# Nanobody variants against a bacterial putative restriction endonuclease domain-containing protein

The target was a putative restriction endonuclease domain-containing protein from bacteria: MMSPSYNHSYLAYRIAKLLDNGEQFNIHIEITLDIDGYDYIPDIAFYERKKIDFLHDKIKSEEKPLLIIEILSPKQSVNEITDKFEIYLKFGIKSCWLIIPPTKTVTICNDINHPVSYSMGIAKDEIIGVEIAIEELFR

The starting nanobody, numbered sequentially along its chain, was: QVQLVESGGGLVQAGGSLRLSCAASGITVSKNIMAWYRQDPGKQRALVARIYLKGPIDYDDSVKGRFTISRDNAKNTVHLQMNSLKPEDTAVYYCNAQKGIVGPSYWGQGTQVTVSS

The predicted pose of the binder on its target:
């Protein structure tokens, strides 16, 4: 069981807040995804807006998020996260973001072979049309 | 002002085909994520097909291999080719546009598709 670090926990909320634009998503923190019978727990998952059935909960979801965000913690390697991204992309998730706090970097991965990294300016996902300002994220 | 106008719905026998069209104005279909949704009575709209910026496409599992979404950029139109129609495909079909997946969402008025057995 992994506890979030001081910086990881700060950024998890801040990313969700900055991307929560007019209730266009259902945003899930640490949801369990069931991919081909295996459990994966991304830091943040963004789904299409839809009504939540609070009476009939689910322990795991088989639905594909629109966007997955992973925030690198001090105990993880980048390889651990990119290995998960390969699985997410094969599953049909169109966009995976890696946040690297020590270098203030956002890496956007729509294709495991062609990631794009941003350390300044506007990070833009050109498949799903989502942007975040690096300065605002790491403020 | 953004407007999406669907056409091409109607009554068709099972096994038949329909081609839905969505004519857009006020936006450019090549610069928007375009989608078709369906709505059954008393239910939320459900995704049928989506074409992302720069070309990736998602289909609902129930329509894979039978339906094809495409853009016609010259006519600023999106199509849904519906082949091998089944009675369970009966629904109101809506065109949807978003500038990005988190951006404003625009909807057409819907077009009825009815598939008789």
């Amino acid at each position: 069981m992994m506890s979030p670090s001081y910086n990881h926990s700060y950024l998890a909320y801040r990313i969700a807040k900055l991307l929560d634009n007019g209730e266009q998503f259902n945003i899930h923190i640490e949801i369990t995804l069931d991919i081909d019978g295996y459990d994966y727990i991304p830091d943040i998952a963004f789904y299409e807006r839809k009504k939540i059935d609070f009476l009939h909960d689910k322990i795991k979801s088989e639905e594909k998020p629109l966007l997955i965000i992973e925030i690198l913690s001090p105990k993880q390697s980048v390889n651990e996260i990119t290995d998960k991204f390969e699985i997410y992309l094969k599953f049909g998730i169109k966009s995976c973001w890696l946040i690297i706090p020590p270098t203030k970097t956002v890496t956007i991965c729509n294709d495991i072979n062609h990631p794009v990294s941003y350390s300044m300016g506007i990070a833009k996902d050109e498949i799903i049309g989502v942007e975040i300002a690096i300065e605002e994220l790491f403020r | 002002q953004v407007q999406l106008v669907e056409s091409g719905g109607g009554l068709v026998q099972a096994g038949g085909s329909l081609r839905l069209s969505c004519a857009a104005s006020g936006i450019t279909v090549s610069k928007n994520i375009m989608a078709w949704y369906r709505q059954d009575p008393g239910k939320q709209r459900a995704l049928v097909a989506r074409i992302y910026l720069k070309g990736p496409i998602d289909y609902d599992d129930s329509v894979k291999g039978r339906f094809t979404i495409s853009r016609d950029n010259a006519k600023n139109t999106v199509h849904l080719q519906m082949n091998s129609l089944k009675p369970e495909d009966t629904a109101v079909y809506y065109c949807n546009a978003q500038k990005g997946i988190v951006g404003p969402s625009y909807w057409g008025q819907g077009t009825q598709v009815t598939v008789s057995s």

Every structure and binding effect described here was computed, and none was measured.

## Asp58Gly

Let us begin with Asp58Gly, in the nanobody's CDR2, where the aspartate formed a salt bridge with target Lys94. The variant seemed, by prediction, to bind far less strongly than the incumbent, our starting design. No reliable pose emerged. Glycine has no side chain to pair with a lysine, so the lost salt bridge was a likely cause.

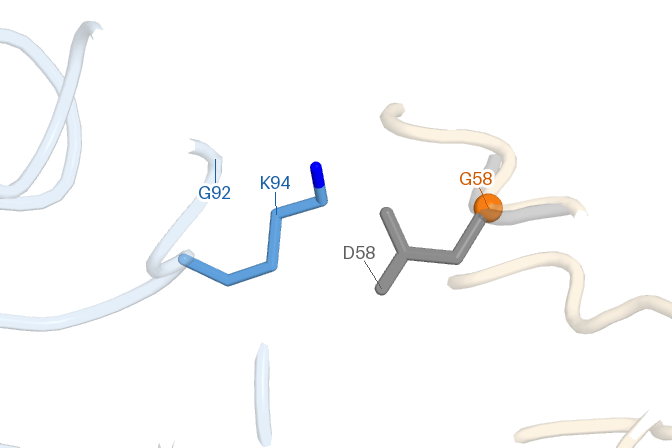
Asp58Gly is overlaid on the earlier pose near target Gly92 and Lys94, with the old side chain gray, the new residue orange and target residues blue. In every panel, a dashed line is a polar contact in that particular model; some don't hold up in repeat predictions, and the text doesn't count them.

## Tyr52Leu/Leu53Gln

Here we examined Tyr52Leu/Leu53Gln, also in CDR2. Tyr52 rested against target Lys94, Ile127 and Ile128, while Leu53 touched target Glu126 and Ile127 and shared a backbone-to-backbone hydrogen bond with the latter. Predicted binding was greatly diminished, and the incumbent stayed. The nanobody could not be placed confidently. Losing the ring or putting a polar amide beside Ile127 could each have done the harm.

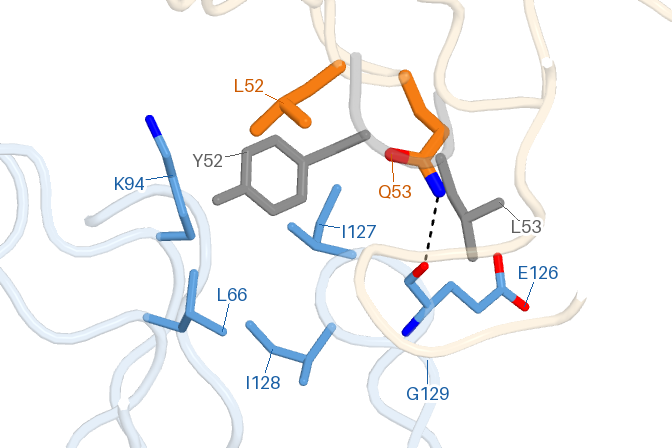
Tyr52Leu/Leu53Gln is shown with target Lys94, Glu126, Ile127 and Ile128.

## Gly100Leu/Ile101Leu

Gly100Leu/Ile101Leu took us to CDR3. Gly100 only grazed target Ile128 and Gly129; Ile101 lay against target Phe25, Leu66 and Ile128, and its backbone bonded to that of Ile128. Upon these changes, the modelled complex formed far less readily than with the incumbent, and its arrangement was uncertain. Perhaps position 100 lacked room, or position 101 needed isoleucine's particular branching.

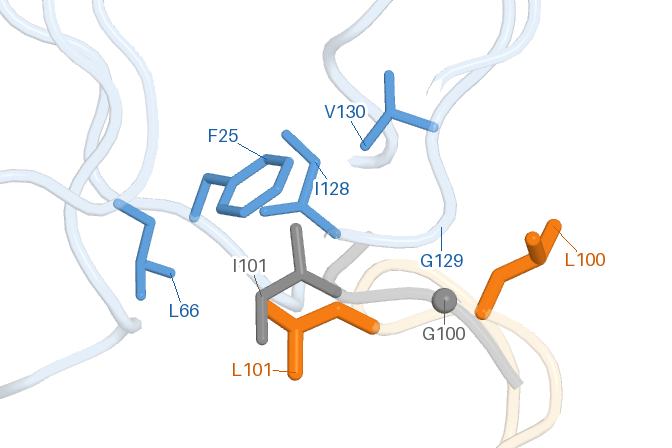
Gly100Leu/Ile101Leu is shown with target Phe25, Leu66, Ile128 and Gly129.

## Asp58Ser

Asp58Ser returned to the aspartate paired with target Lys94. This variant was predicted to bind much less strongly than the incumbent, and it gave no dependable pose. Serine can hydrogen-bond, but it is short and neutral. Together with the glycine result, this suggested that the position needed the carboxylate's charge and reach.

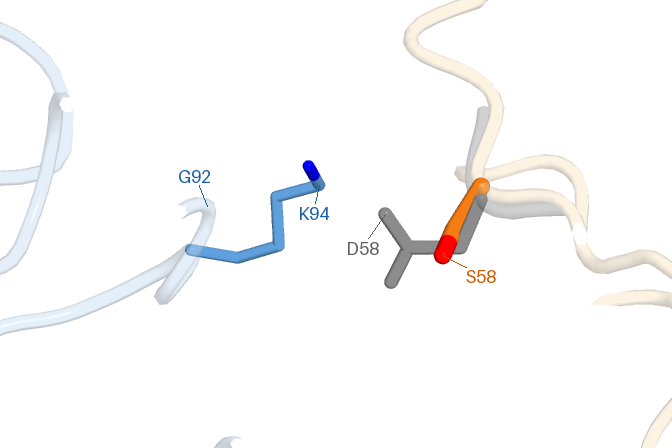
Asp58Ser is overlaid on the earlier pose beside target Gly92 and Lys94.

## Val102Thr

Next we examined Val102Thr in CDR3, where the valine sat against target Phe25 and Val130. Computed binding was greatly enhanced, and this variant became the incumbent. Threonine, nearly the same shape as valine, kept that packing, and a backbone hydrogen bond to target Asn21 appeared. The loop may have settled more favorably, though the contacts did not establish a role for the hydroxyl itself.

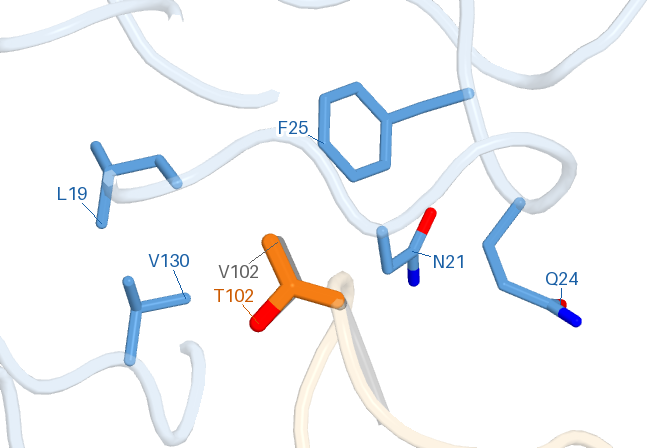
Val102Thr is shown with target Asn21, Phe25 and Val130.

## Asn32Glu

Asn32Glu changed a CDR1 residue that had no lasting contact with the target. With this change, the modelled complex formed about as readily as before, so the Thr102 incumbent was retained. The glutamate found no steady partner either, which probably explained why its charge mattered so little.

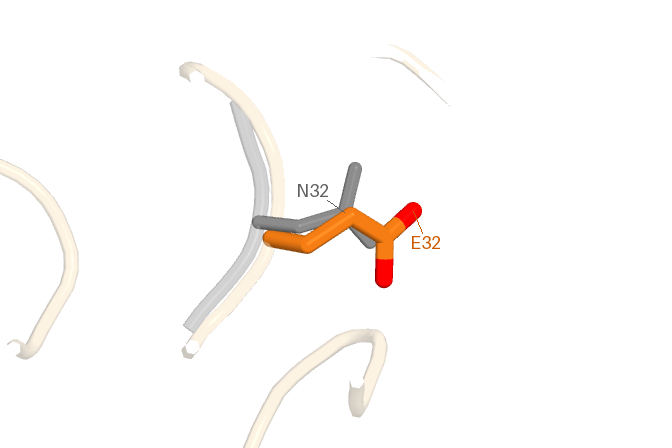
Asn32Glu is shown with no target residue close enough to draw.

## Arg50Asn/Ile101Phe

Arg50Asn/Ile101Phe involved both CDR2 and CDR3. Arg50 made a salt bridge with target Glu48, and Ile101 now nestled against target Leu66, Ile128 and Val130, keeping its backbone bond. The variant appeared in the prediction to bind far less strongly than the incumbent. No convincing pose was found. Asparagine cannot supply arginine's charge, and phenylalanine may have been too bulky, but the two effects could not be separated.

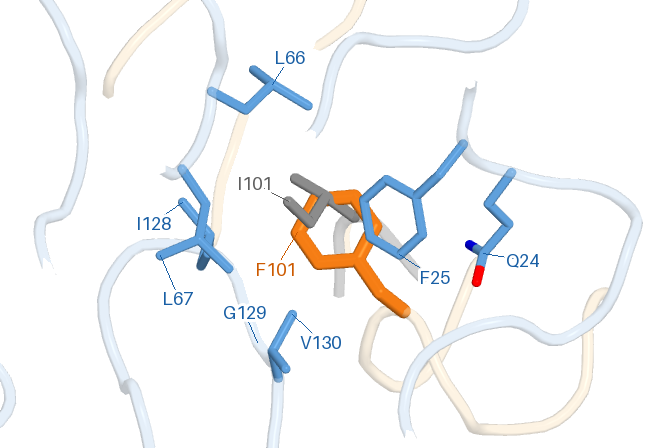
Ile101Phe, from this pair, is shown with target Phe25, Leu66, Ile128 and Val130.

## Leu53Met/Gly103Val

We then examined Leu53Met/Gly103Val. Leu53 held its packing and backbone bond at the target's Glu126–Ile127 loop, and Gly103, in CDR3, brushed target Asn21 and Gln24. Predicted binding fell sharply relative to the incumbent.

Met53 only skimmed target residues 126 to 129, without the backbone bond, and Val103 just reached Asn21. The nanobody's framework Tyr37 also lost its packing against target Glu48. This suggested a wider loosening, which either the flexible methionine or the stiffer valine might have started.

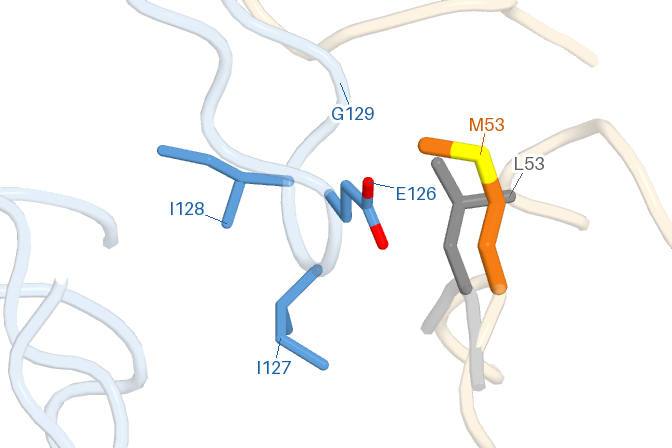
Leu53Met, from this pair, is shown with target Glu126, Ile127, Ile128 and Gly129.

## Ile33Glu/Lys99Glu

Ile33Glu/Lys99Glu introduced acids into CDR1 and CDR3. Ile33 had leaned on target Ile128, and Lys99 had only faint contact with target Gly129. Upon these changes, the complex was predicted to form far less readily than with the incumbent, and its geometry was unresolved. A carboxylate is a poor partner for isoleucine, although the charge reversal at position 99 could also have contributed.

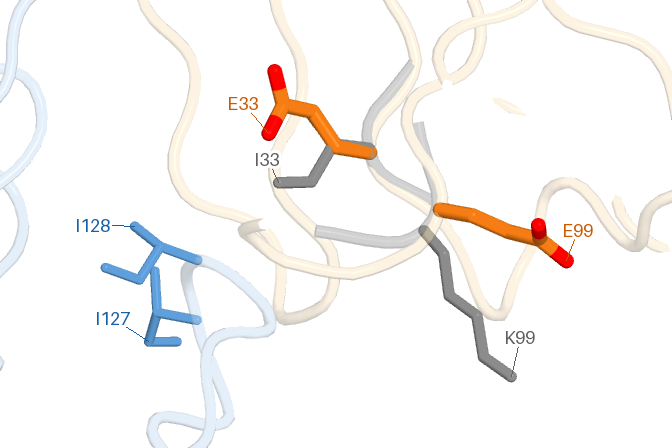
Ile33Glu/Lys99Glu is overlaid on the earlier pose near target Ile127 and Ile128.

## Asn32Glu/Thr102Leu

Now consider Asn32Glu/Thr102Leu. Asn32 still had no steady partner, while Thr102 touched target Phe25 and Val130 and made the backbone bond to Asn21. The variant seemed, in the computation, to bind far more strongly than the incumbent, and it took over with both changes.

Leu102 kept those interactions and also reached target Phe46. Nearby, nanobody Pro104 gained packing against target Glu23, while Ile101 lost its hold on target Val130. Glu32 remained unengaged and had made little difference alone, so the gain probably came from leucine filling this hydrophobic patch more fully.

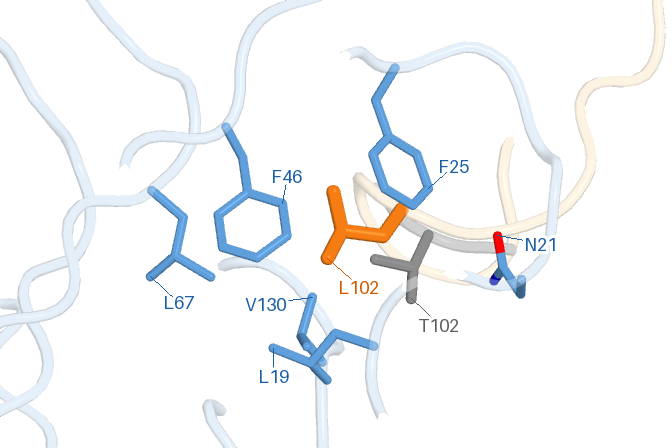
Thr102Leu, from this pair, is shown with target Asn21, Phe25, Phe46 and Val130.

## Tyr52His/Ile101Leu

Here we examined Tyr52His/Ile101Leu. Tyr52 covered target Lys94, Ile127 and Ile128, and Ile101 touched target Leu66 and Ile128, with its backbone bond to Ile128. Modelled binding was greatly diminished against the new incumbent, leaving no trustworthy pose. Histidine offers a smaller, more polar ring. Leu101 had now appeared in two weaker variants, but never alone, so its share was unclear.

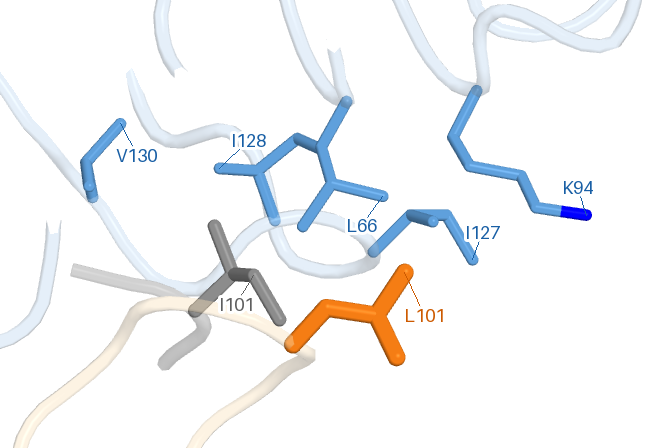
Ile101Leu, from this pair, is shown with target Leu66, Ile128 and Val130.

## Leu102Tyr

Leu102Tyr replaced the leucine that lay against target Phe25, Phe46 and Val130 and bonded through the backbone to Asn21. Upon this change, the computed complex formed far less readily than with the incumbent. The nanobody had no well-defined position. Aromatic rings can pack well together, but tyrosine was probably too long and rigid for this space.

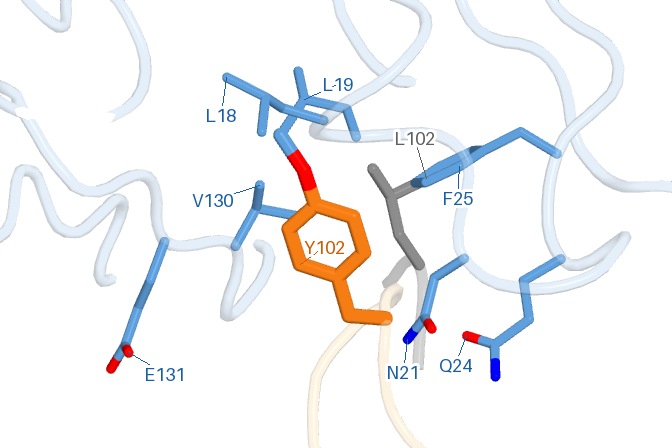
Leu102Tyr is shown with target Leu19, Asn21, Phe25 and Val130.

## Lys54Phe

Lys54Phe changed a CDR2 lysine that rested on target Glu126 and Ile127 and, in the starting design, had formed a salt bridge with Glu126. The variant was expected to bind much less strongly than the incumbent, and no secure pose emerged. A flexible, positive side chain plausibly suited that acidic neighbor better than a neutral ring.

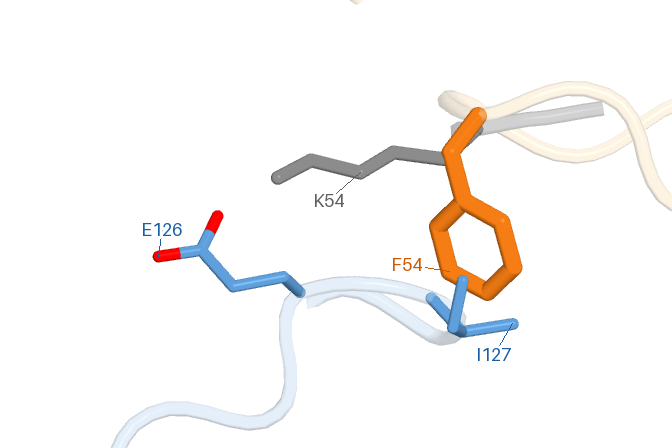
Lys54Phe is overlaid on the earlier pose beside target Glu126 and Ile127.

## Tyr52Asp

We also examined Tyr52Asp, removing the ring that spanned target Lys94, Ile127 and Ile128. Predicted binding dropped far below the incumbent's, and the placement was unreliable. Any attraction to Lys94 apparently could not repay the lost cover over the isoleucines. That reading also fitted the paired variants carrying the smaller leucine or histidine here.

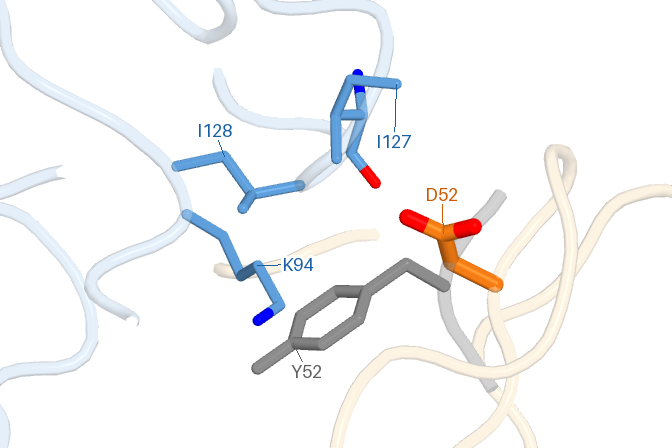
Tyr52Asp is overlaid on the earlier pose with target Lys94, Ile127 and Ile128.

## Leu102Val

Leu102Val restored the original residue where leucine touched target Phe25, Phe46 and Val130. With this change, the modelled complex formed far less readily, and the incumbent stayed.

Valine kept the packing on Phe25 and Val130, and even the backbone bond to Asn21, so that bond alone could not explain threonine's earlier advantage. But valine fell short of Phe46, and nanobody Pro104 lost target Glu23. Framework Gln44 gained packing on target Lys50 and Lys51 and a hydrogen bond to the Lys51 backbone, evidently without compensating. The comparison supported the value of leucine's extra reach.

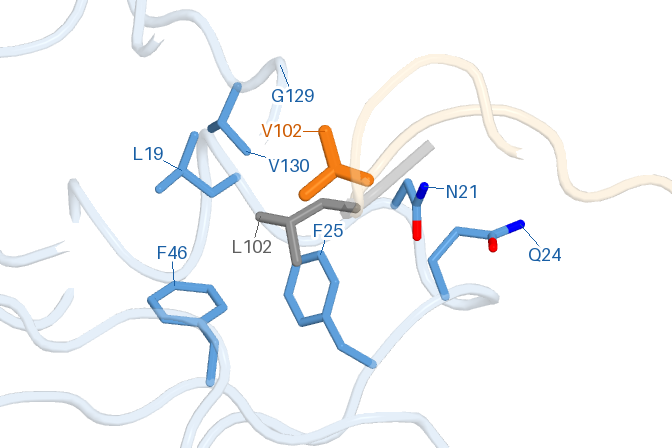
Leu102Val is shown with target Asn21, Phe25, Phe46 and Val130.

## What this target wants from a binder

The best design carried Asn32Glu/Val102Leu and was predicted to bind far more strongly than the start, with a confidently modelled interface: QVQLVESGGGLVQAGGSLRLSCAASGITVSKEIMAWYRQDPGKQRALVARIYLKGPIDYDDSVKGRFTISRDNAKNTVHLQMNSLKPEDTAVYYCNAQKGILGPSYWGQGTQVTVSS

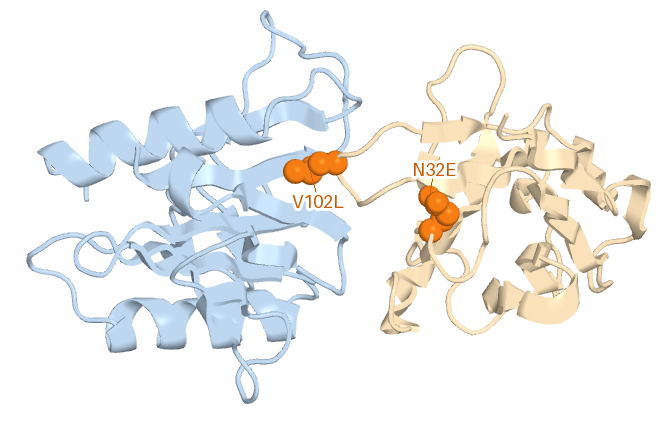
The final complex is shown with the target pale blue, the nanobody pale orange and the side chains that differ from the start as orange spheres.

The predictions favored a medium-sized aliphatic side chain at nanobody position 102, able to reach target Phe25, Phe46 and Val130. Leucine did best; valine and threonine were shorter, and tyrosine was probably too large.

They also favored keeping the grip on the target's Glu126–Ile128 loop: the broad ring of Tyr52, the positive Lys54, and the hydrophobic Ile33, Leu53 and Ile101, the last two adding backbone hydrogen bonds. Those three hydrophobic residues were changed only in pairs with other positions, so their individual requirements were less certain.

Around this patch, the models favored complementary charges: Asp58 for target Lys94 and, on less direct evidence, Arg50 for target Glu48. Nanobody Tyr37, Pro56 and Pro104 also made contacts but were never varied, and position 32 accepted asparagine or glutamate.

The changes to avoid, by these predictions, were neutralizing a paired charge, shrinking Tyr52, and putting a ring at position 54 or 102. Enlarging the CDR3 glycines or placing acids at positions 33 and 99 also looked risky, although each was seen only alongside another change.